The surface this nanobody covers is an acidic strand, the loop that follows it and neighbouring helices bearing tryptophans. It belongs to a GIY-YIG nuclease family protein from Rhodobacterales.

Target sequence: MAIDRRAARAAWKQRDEIWTIYAARTGGQVWVGVTRDVEAIRNRLSFTLRMQDCRTKGMQAAWDGNLEIEALEELDPTLSPMARRDTAQERRDHWCETLGATAIEA

Starting nanobody: QVQLVESGGGLVQAGGSLRLSCAASGRTLDNFIVGWFRQAPGKEREIVGAIYWKYGVAYYADSVRGRVTISRDYAQNTVYLQMNSLKPEDTAVYYCAAVERGYLRRNLGEEDFDYWGQGTQVTVSS

This is the structural model for those sequences.
Amino acid sequence: MAIDRRAARAAWKQRDEIWTIYAARTGGQVWVGVTRDVEAIRNRLSFTLRMQDCRTKGMQAAWDGNLEIEALEELDPTLSPMARRDTAQERRDHWCETLGATAIEA
Amino acid sequence: QVQLVESGGGLVQAGGSLRLSCAASGRTLDNFIVGWFRQAPGKEREIVGAIYWKYGVAYYADSVRGRVTISRDYAQNTVYLQMNSLKPEDTAVYYCAAVERGYLRRNLGEEDFDYWGQGTQVTVSS
Repeated sequence: MAIDRRAARAAWKQRDEIWTIYAARTGGQVWVGVTRDVEAIRNRLSFTLRMQDCRTKGMQAAWDGNLEIEALEELDPTLSPMARRDTAQERRDHWCETLGATAIEA
Repeated sequence: QVQLVESGGGLVQAGGSLRLSCAASGRTLDNFIVGWFRQAPGKEREIVGAIYWKYGVAYYADSVRGRVTISRDYAQNTVYLQMNSLKPEDTAVYYCAAVERGYLRRNLGEEDFDYWGQGTQVTVSS
């Protein structure tokens, strides 16, 4: 019951675009970014790091062969596009302050 | 496997302040989201706000924004709800709830939480 309702609620909410604040960790350093697809960001960062072509500020230099991606906060999908961008920046910066992280620019 | 016990409810005059506590036991709350809910007579239970225990980051429902603060005491395994500028419309039974999720989400409802306390009554008189 609870698992089914949780899954159904997640599927219902997925019909709207979900922006997610995430942390990326490697080499003892932390970055915080915003994505519409956490798994896509994991794959892109992992691939570009292995190819020595990661353009996220400071991440290639810090890379220690491991990359951890952690979802931190899903934003309200009912916000207008402008409000969503403003909120994403505010929440990303708040998480950066909390984690001592470098912000990932869009 | 998580037990939650609310306390701190009572009668308070409009404009006053009150702090509720939610003591947790049974498991560590490392990747838990702890939420505060309330249910006024004849109304559905609604979220007041939630906190990501691990990082201490919280959010609040619009209806209470600016008047409440959610915090946690790591050593006492306790989450707090500080309410200021109380109004008669804040009269409700307040519940804490918890779920092992590993991230915050703004539109959490009661069906998203696995563990519940028994509730504590808050009555705001005019």

Every structure here, and every gain, loss or unchanged result, is computed rather than measured. Numbering runs sequentially along each chain, not by an antibody scheme. Each candidate is built on the running best and compared with it. Mutated residues always belong to the binder, and the partners they touch to the target.

Problem: Tyr52, in the binder's CDR2 loop, rests against target Trp95. What does p.Tyr52Trp do?

Solution: The modelled interface deteriorates sharply, leaving no reliable pose. The larger ring may not fit beside Trp95.

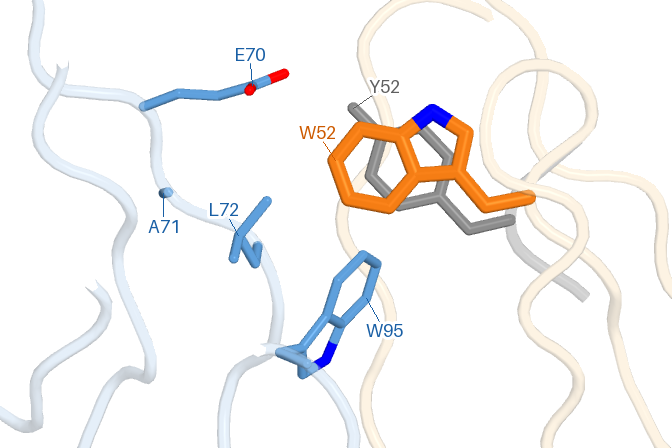
The p.Tyr52Trp site, with the old side chain gray, the new one orange, and target Glu70, Ala71, Leu72 and Trp95 blue. These views use one predicted model apiece and draw its polar contacts as dashes; the description keeps to bonds found in a majority of the models.

Problem: Ala58 in CDR2 only grazes target Arg91. How does p.Ala58His fare?

Solution: It is predicted to diminish binding greatly. His58 finds no lasting partner, and binder Lys54 loses its salt bridge to target Glu70, so the added bulk may unsettle CDR2.

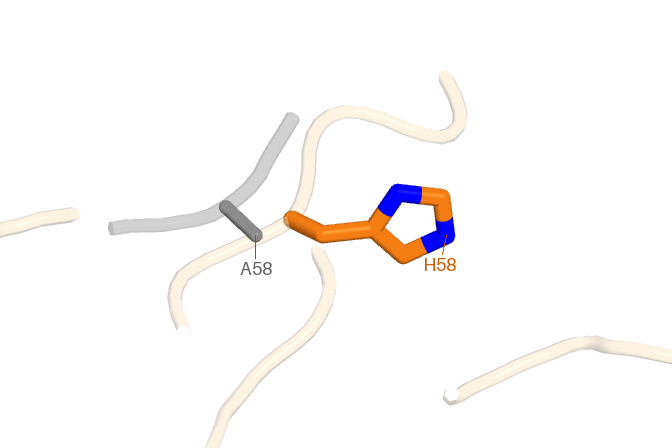
The p.Ala58His site, with no target residue near enough to draw.

Problem: Leu108 in CDR3 has no persistent contact with the target. Does p.Leu108Gln matter?

Solution: The modelled interface improves, and this becomes the running best. Gln108 has no regular partner either, so contacts do not explain the gain.

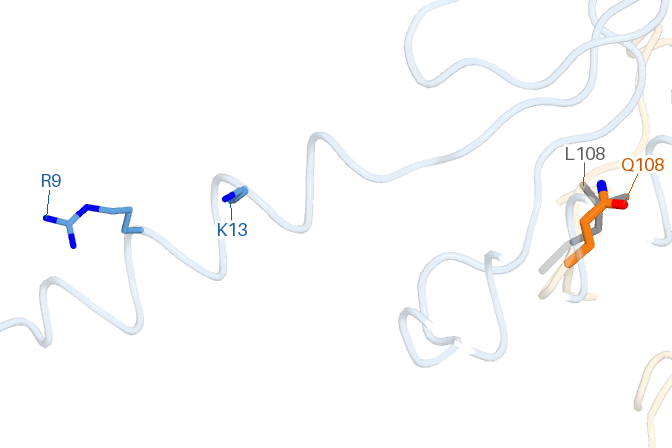
The p.Leu108Gln site with target Arg9 and Lys13.

Problem: Val57 lies against target Trp95 and Thr98. Leu104 touches Glu73 and forms backbone hydrogen bonds with Leu72 and Glu74. Arg106 salt-bridges Glu73, touches Leu75 and Asp76, and sits near the like-charged Arg91. What follows from p.Val57Arg + p.Leu104Arg + p.Arg106Tyr?

Solution: Predicted binding diminishes steeply, and no dependable pose emerges. Replacing two hydrophobic contacts with charges while removing a salt bridge could be responsible, though the effects cannot be separated.

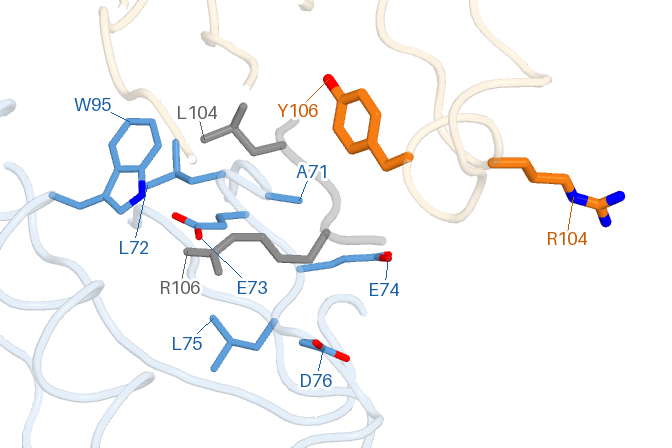
Mutations p.Arg106Tyr and p.Leu104Arg, overlaid on the earlier pose beside target Ala71 through Asp76 and Trp95.

Problem: Thr28 in CDR1 has no steady partner. In CDR3, Tyr103 covers target Ala71, Leu72 and Glu74, and Asn107 hydrogen-bonds to Asp76. What about p.Thr28Asn + p.Tyr103Val + p.Asn107Tyr?

Solution: The combination is predicted to boost binding and is carried forward. Val103 keeps the old partners and adds Glu73. Tyr107 hydrogen-bonds to Glu74 and lies along Leu75, Asp76 and Pro77, while Asn28 stays unengaged. A compact side chain on the strand and a broad ring on the loop plausibly fit better, but neither was tested alone.

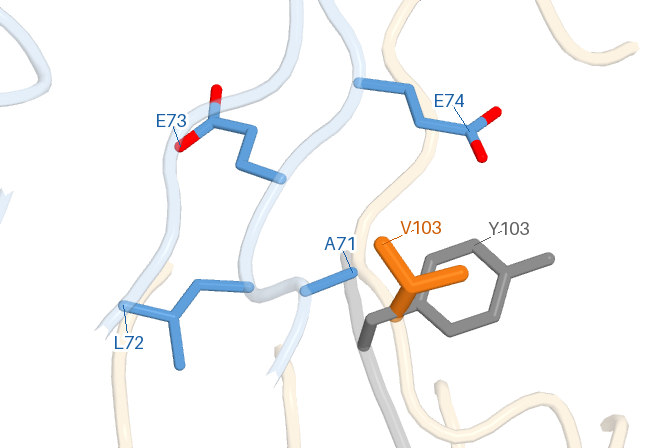
The p.Tyr103Val site with target Ala71 through Glu74.

Problem: Tyr52 and Val57 meet target Trp95, with Val57 also reaching Thr98. Gly102 brushes Ala71, and Leu104 pairs with the strand. How does p.Tyr52Leu + p.Val57Ala + p.Gly102Ala + p.Leu104Ile turn out?

Solution: The modelled interface deteriorates badly, with no trustworthy placement. Smaller side chains may leave Trp95 poorly covered, and the CDR3 mutations could alter the backbone's fit to the strand.

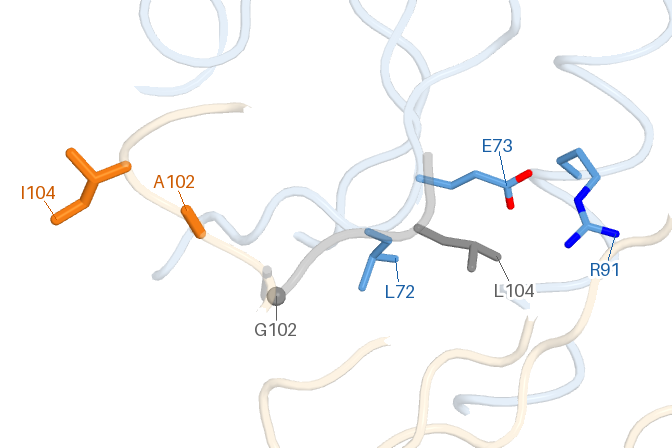
Mutations p.Leu104Ile and p.Gly102Ala, overlaid on the earlier pose near target Leu72, Glu73 and Arg91.

Problem: Ile33 in CDR1 and Arg101 and Gln108 in CDR3 lack stable contacts. Leu104 bonds to the target strand's backbone and touches Glu73. What comes of p.Ile33Thr + p.Arg101Leu + p.Leu104Phe + p.Gln108Leu?

Solution: The modelled interface improves, giving a new running best with leucine restored at 108. Phe104 retains the strand contacts and also reaches Trp95, while the other three remain unengaged. Binder Arg106 now leans on Arg91 but loses Leu75 and a backbone bond to Glu74, and binder Ala58 loses a backbone bond to Arg91. A ring spanning strand and helix is an attractive explanation, although the gain belongs to the whole set.

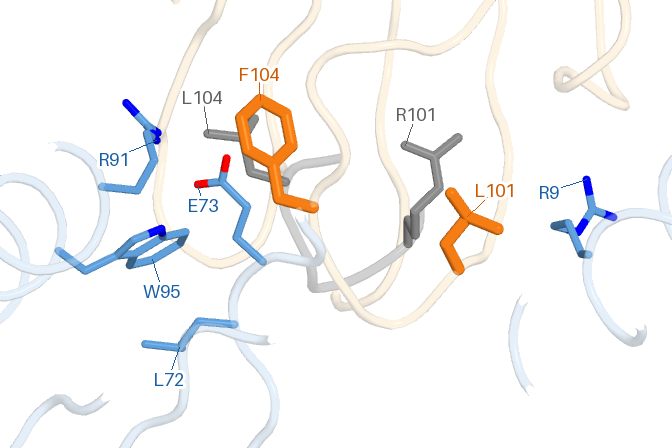
Mutations p.Leu104Phe and p.Arg101Leu with target Arg9, Leu72, Glu73, Arg91 and Trp95.

Problem: Phe104 spans the target strand and Trp95, and Arg106 engages Glu73 and Arg91. Further along CDR3, Asp112 skims Arg9 and Asp114 has no regular partner. What does p.Phe104Tyr + p.Arg106Lys + p.Asp112Thr + p.Asp114Glu do?

Solution: It is predicted to diminish binding. Tyr104 preserves the contacts, but Lys106 loses the Glu73 salt bridge and the Arg91 packing while staying near that positive charge. Thr112 and Glu114 hold nothing steadily, and binder Tyr52 slips off Trp95. Charge alone may not substitute for arginine's broad, flat tip.

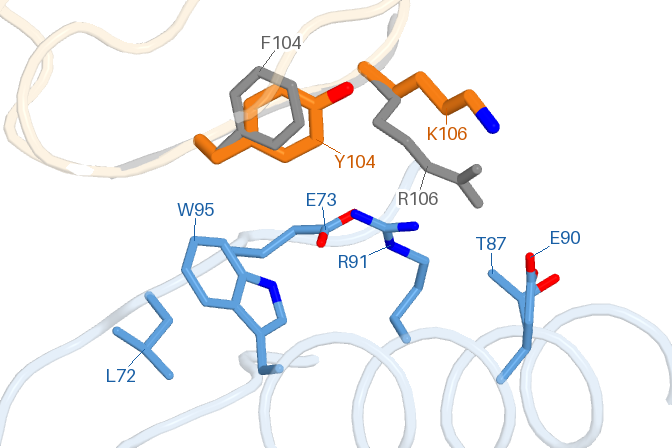
Mutations p.Phe104Tyr and p.Arg106Lys with target residues including Glu73, Arg91 and Trp95.

Problem: Val103 and Phe104 line the target strand, Tyr107 touches Trp12 and Leu75 through Pro77, and Glu111 now has no steady contact. How does p.Val103Tyr + p.Phe104Tyr + p.Tyr107Ile + p.Glu111Gly compare?

Solution: The modelled interface deteriorates markedly. Tyr103 gains a hydrogen bond to Glu74 but drops Glu73, Tyr104 misses Trp95, Ile107 keeps only Asp76, and Gly111 adds nothing. Binder Arg106 also loses its salt bridge and packing. One new bond probably cannot repay so much lost contact.

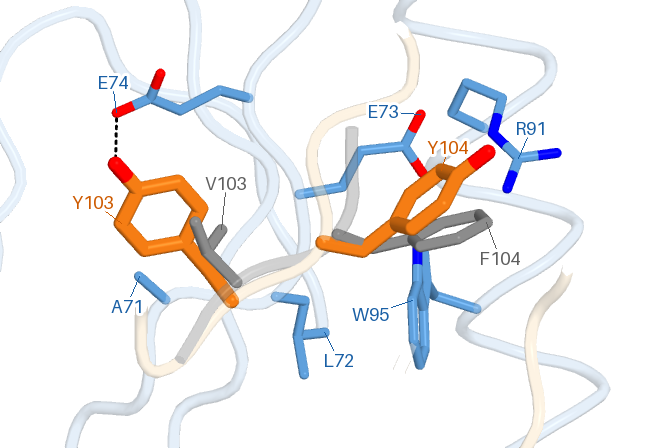
Mutations p.Phe104Tyr and p.Val103Tyr with target Ala71 through Glu74, Arg91 and Trp95.

Problem: Tyr55 in CDR2 hydrogen-bonds to target Arg25 and Glu70 and nestles among Leu72, Trp95 and Leu99. Arg105 holds Trp12 and Glu74, Tyr107 covers Trp12 and the loop, and Asp112 grazes Arg9. What happens with p.Tyr55Ser + p.Arg105Trp + p.Tyr107Ala + p.Asp112Trp?

Solution: Binding is predicted to diminish severely, and the pose becomes uncertain. Serine and alanine are likely too short to replace two well-connected rings, and tryptophan cannot supply arginine's charge.

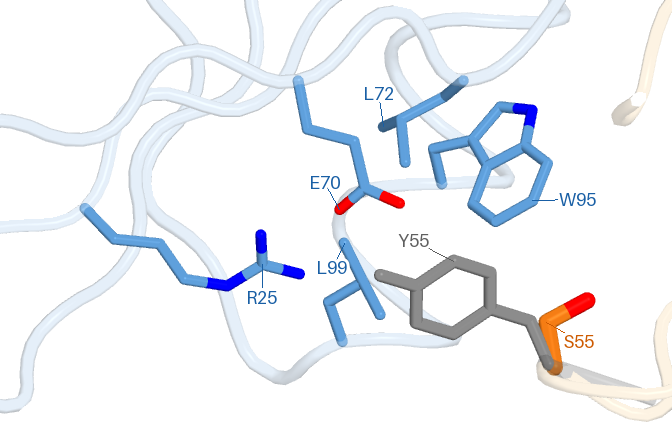
Mutation p.Tyr55Ser, overlaid on the earlier pose among target Arg25, Glu70, Leu72, Trp95 and Leu99.

Problem: Arg105 lies against target Trp12 and forms a salt bridge with Glu74. What is the effect of p.Arg105Ile alone?

Solution: The modelled interface deteriorates greatly. Ile105 makes no lasting contact, and the binder shifts. Arginine appears well suited here, offering length to reach the tryptophan and charge to match the glutamate.

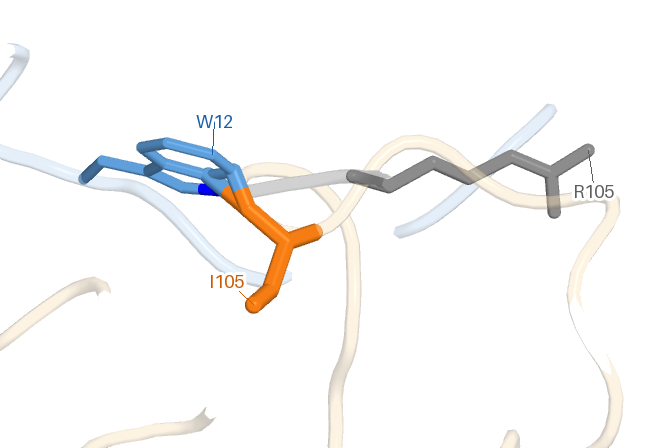
The p.Arg105Ile site near target Trp12, with the old binder superimposed on the new pose.

Problem: Tyr52 touches target Trp95, Arg105 holds Trp12 and Glu74, Arg106 meets Glu73 and Arg91, and Asp114 is unengaged. Where does p.Tyr52Lys + p.Arg105Tyr + p.Arg106Leu + p.Asp114Tyr lead?

Solution: Predicted binding diminishes drastically, without a credible pose. Removing both arginines that pair with the acidic strand is a likely contributor, as is losing the ring at 52.

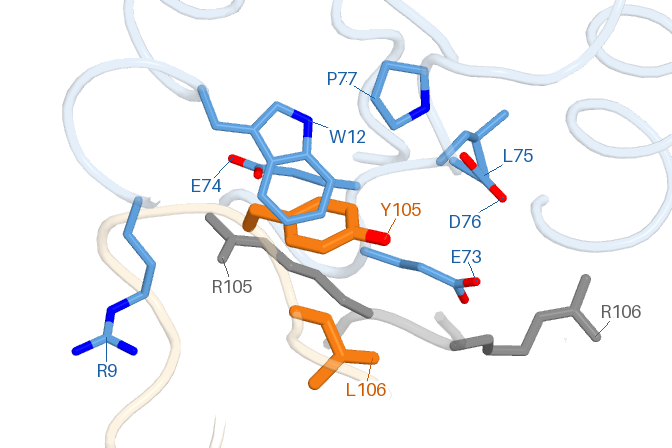
Mutations p.Arg105Tyr and p.Arg106Leu, overlaid on the earlier pose by target Arg9, Trp12 and Glu73 through Pro77.

Problem: Tyr52 and Tyr55 both contact target Trp95, and Tyr55 also bonds to Arg25 and Glu70. Asp112 brushes Arg9, while Phe113 has no consistent partner. What about p.Tyr52Gly + p.Tyr55Lys + p.Asp112Tyr + p.Phe113Tyr?

Solution: The modelled interface deteriorates sharply, and the binder cannot be placed reliably. Stripping out both tyrosines probably dismantles CDR2's packing around Trp95.

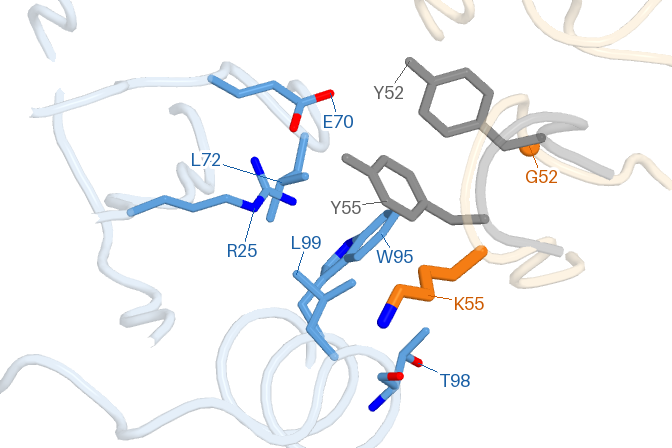
Mutations p.Tyr55Lys and p.Tyr52Gly, overlaid on the earlier pose with target residues including Arg25, Glu70 and Trp95.

Problem: Val57 touches target Trp95, Val103 spans Ala71 through Glu74, and Arg106 pairs with Glu73 beside Arg91. How does p.Val57Asp + p.Val103Tyr + p.Arg106Glu fare?

Solution: It is predicted to diminish binding greatly. Asp57 keeps Trp95 and gains a salt bridge to Arg91 and a hydrogen bond to His94. However, the pose moves, Tyr103 touches only Ala71 and Glu74, Glu106 disengages, and binder Tyr52 loses Trp95. A negative charge facing the acidic strand may outweigh the new bonds.

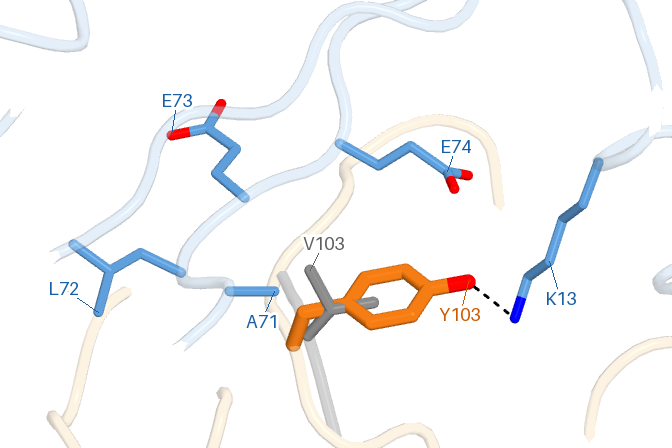
The p.Val103Tyr site with target Lys13 and Ala71 through Glu74.

Problem: Tyr52 leans on target Trp95, Arg106 contacts Glu73 and Arg91, and Glu110 in CDR3 has no stable partner. What results from p.Tyr52Asp + p.Arg106Gln + p.Glu110Ala?

Solution: A large deterioration of the modelled interface leaves no convincing pose. Losing an aromatic contact and a salt bridge together may loosen both binding loops.

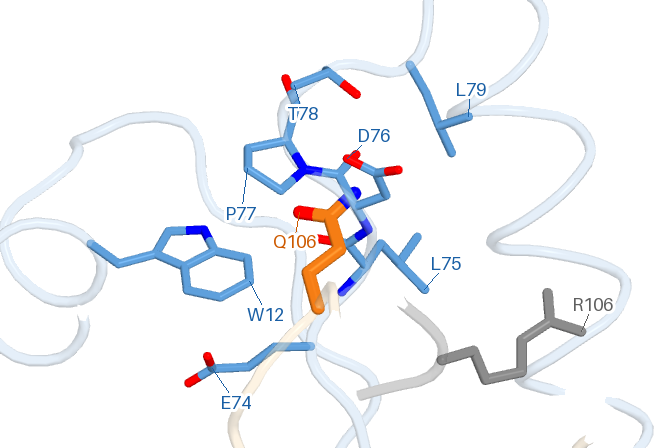
Mutation p.Arg106Gln, overlaid on the earlier pose near target Trp12 and Glu74 through Leu79.

Problem: Asp112 makes only glancing contact with target Arg9. What does p.Asp112Ser do?

Solution: Predicted binding is essentially unchanged, and the running best keeps its aspartate. Ser112 has no steady partner, suggesting that the brush with Arg9 contributes little.

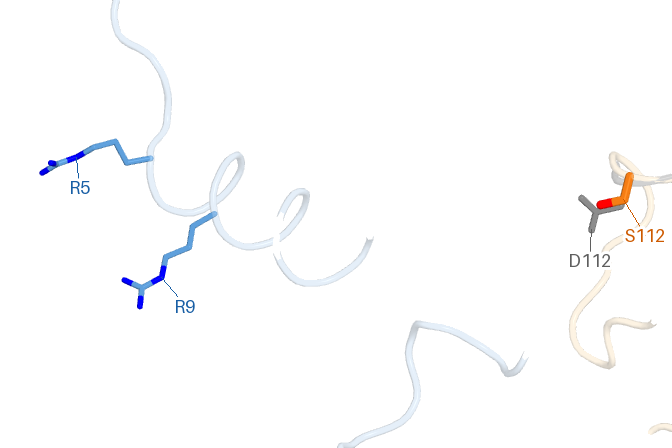
The p.Asp112Ser site with target Arg5 and Arg9.

Problem: Lys54 salt-bridges target Glu70, Tyr55 bonds to Arg25 and Glu70 amid hydrophobic neighbours, and Tyr107 covers Trp12 and the loop. How does p.Lys54Ile + p.Tyr55Met + p.Tyr107Met compare?

Solution: The modelled interface deteriorates heavily. Ile54 disengages, Met55 keeps only Trp95, Met107 makes just a backbone hydrogen bond to Arg5, and binder Tyr52 leaves Trp95. Hydrophobic bulk alone seems a poor replacement for flat rings and matched polar groups.

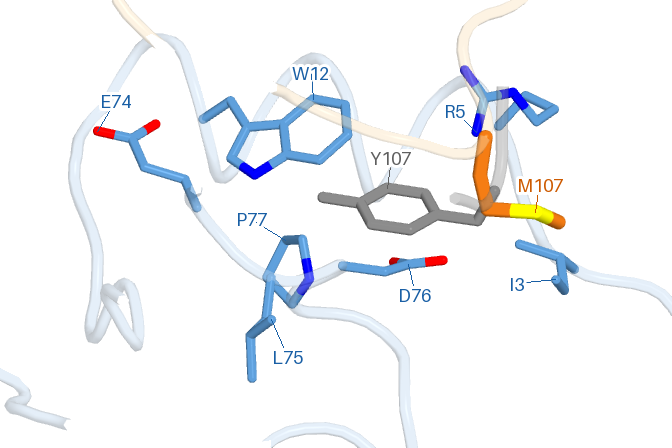
The p.Tyr107Met site with target Ile3, Arg5, Trp12 and Glu74 through Pro77.

Problem: Val57 rests on target Trp95, Arg105 engages Trp12 and Glu74, and Asp112 skims Arg9. What comes of p.Val57Ile + p.Arg105Ile + p.Asp112Tyr?

Solution: Binding is predicted to diminish steeply, with no well-defined pose. Since p.Arg105Ile did great damage alone, it may be enough to explain this result.

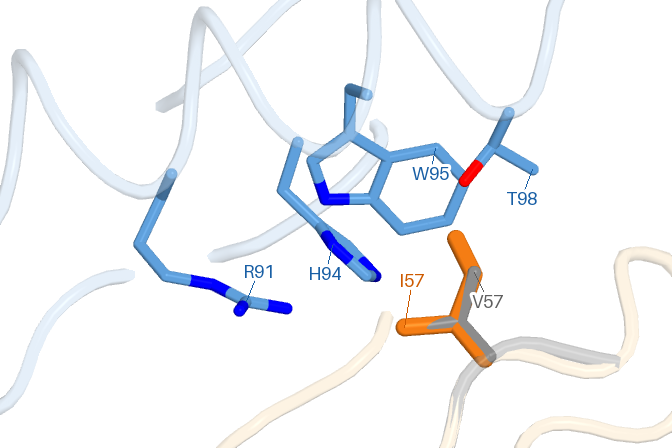
Mutation p.Val57Ile, overlaid on the earlier pose beside target Arg91, His94, Trp95 and Thr98.

The best design overall carries p.Thr28Asn + p.Ile33Thr + p.Arg101Leu + p.Tyr103Val + p.Leu104Phe + p.Asn107Tyr. Its interface is modelled with confidence and is predicted to be far better than the starting one.

Final nanobody: QVQLVESGGGLVQAGGSLRLSCAASGRNLDNFTVGWFRQAPGKEREIVGAIYWKYGVAYYADSVRGRVTISRDYAQNTVYLQMNSLKPEDTAVYYCAAVELGVFRRYLGEEDFDYWGQGTQVTVSS

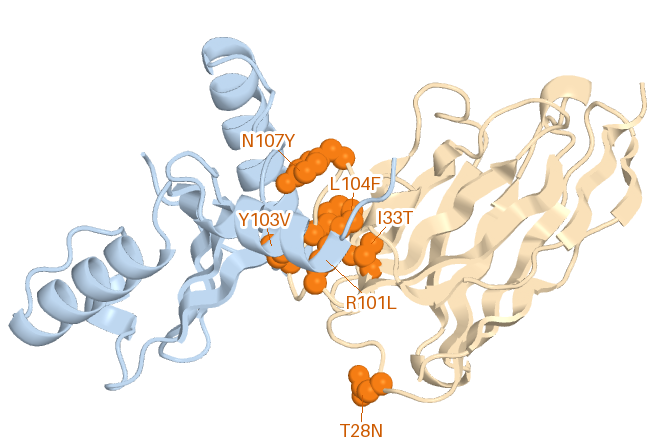
The whole final complex, with the target pale blue, the binder pale orange and side chains that differ from the start as orange spheres.

The predictions favor a binder that holds this surface with two loops. In CDR2, they favor Tyr52 and a compact hydrophobic Val57 against target Trp95, a positive Lys54 opposite Glu70, and Tyr55, whose ring packs while it hydrogen-bonds to Arg25 and Glu70.

In CDR3, they favor a small branched Val103 along the target strand and an aromatic Phe104 that pairs with the strand's backbone while reaching Trp95. Binder Arg105 and Arg106 match target Glu74 and Glu73 respectively, and binder Tyr107 covers Trp12 and the loop. Of these, Arg105 has the most direct support, because the others changed only in combinations. Binder position 112 tolerates serine.

The predictions argue against tryptophan at binder position 52, histidine at 58, trading the contact tyrosines for non-aromatic side chains, and removing or reversing the positive charges that face the acidic strand.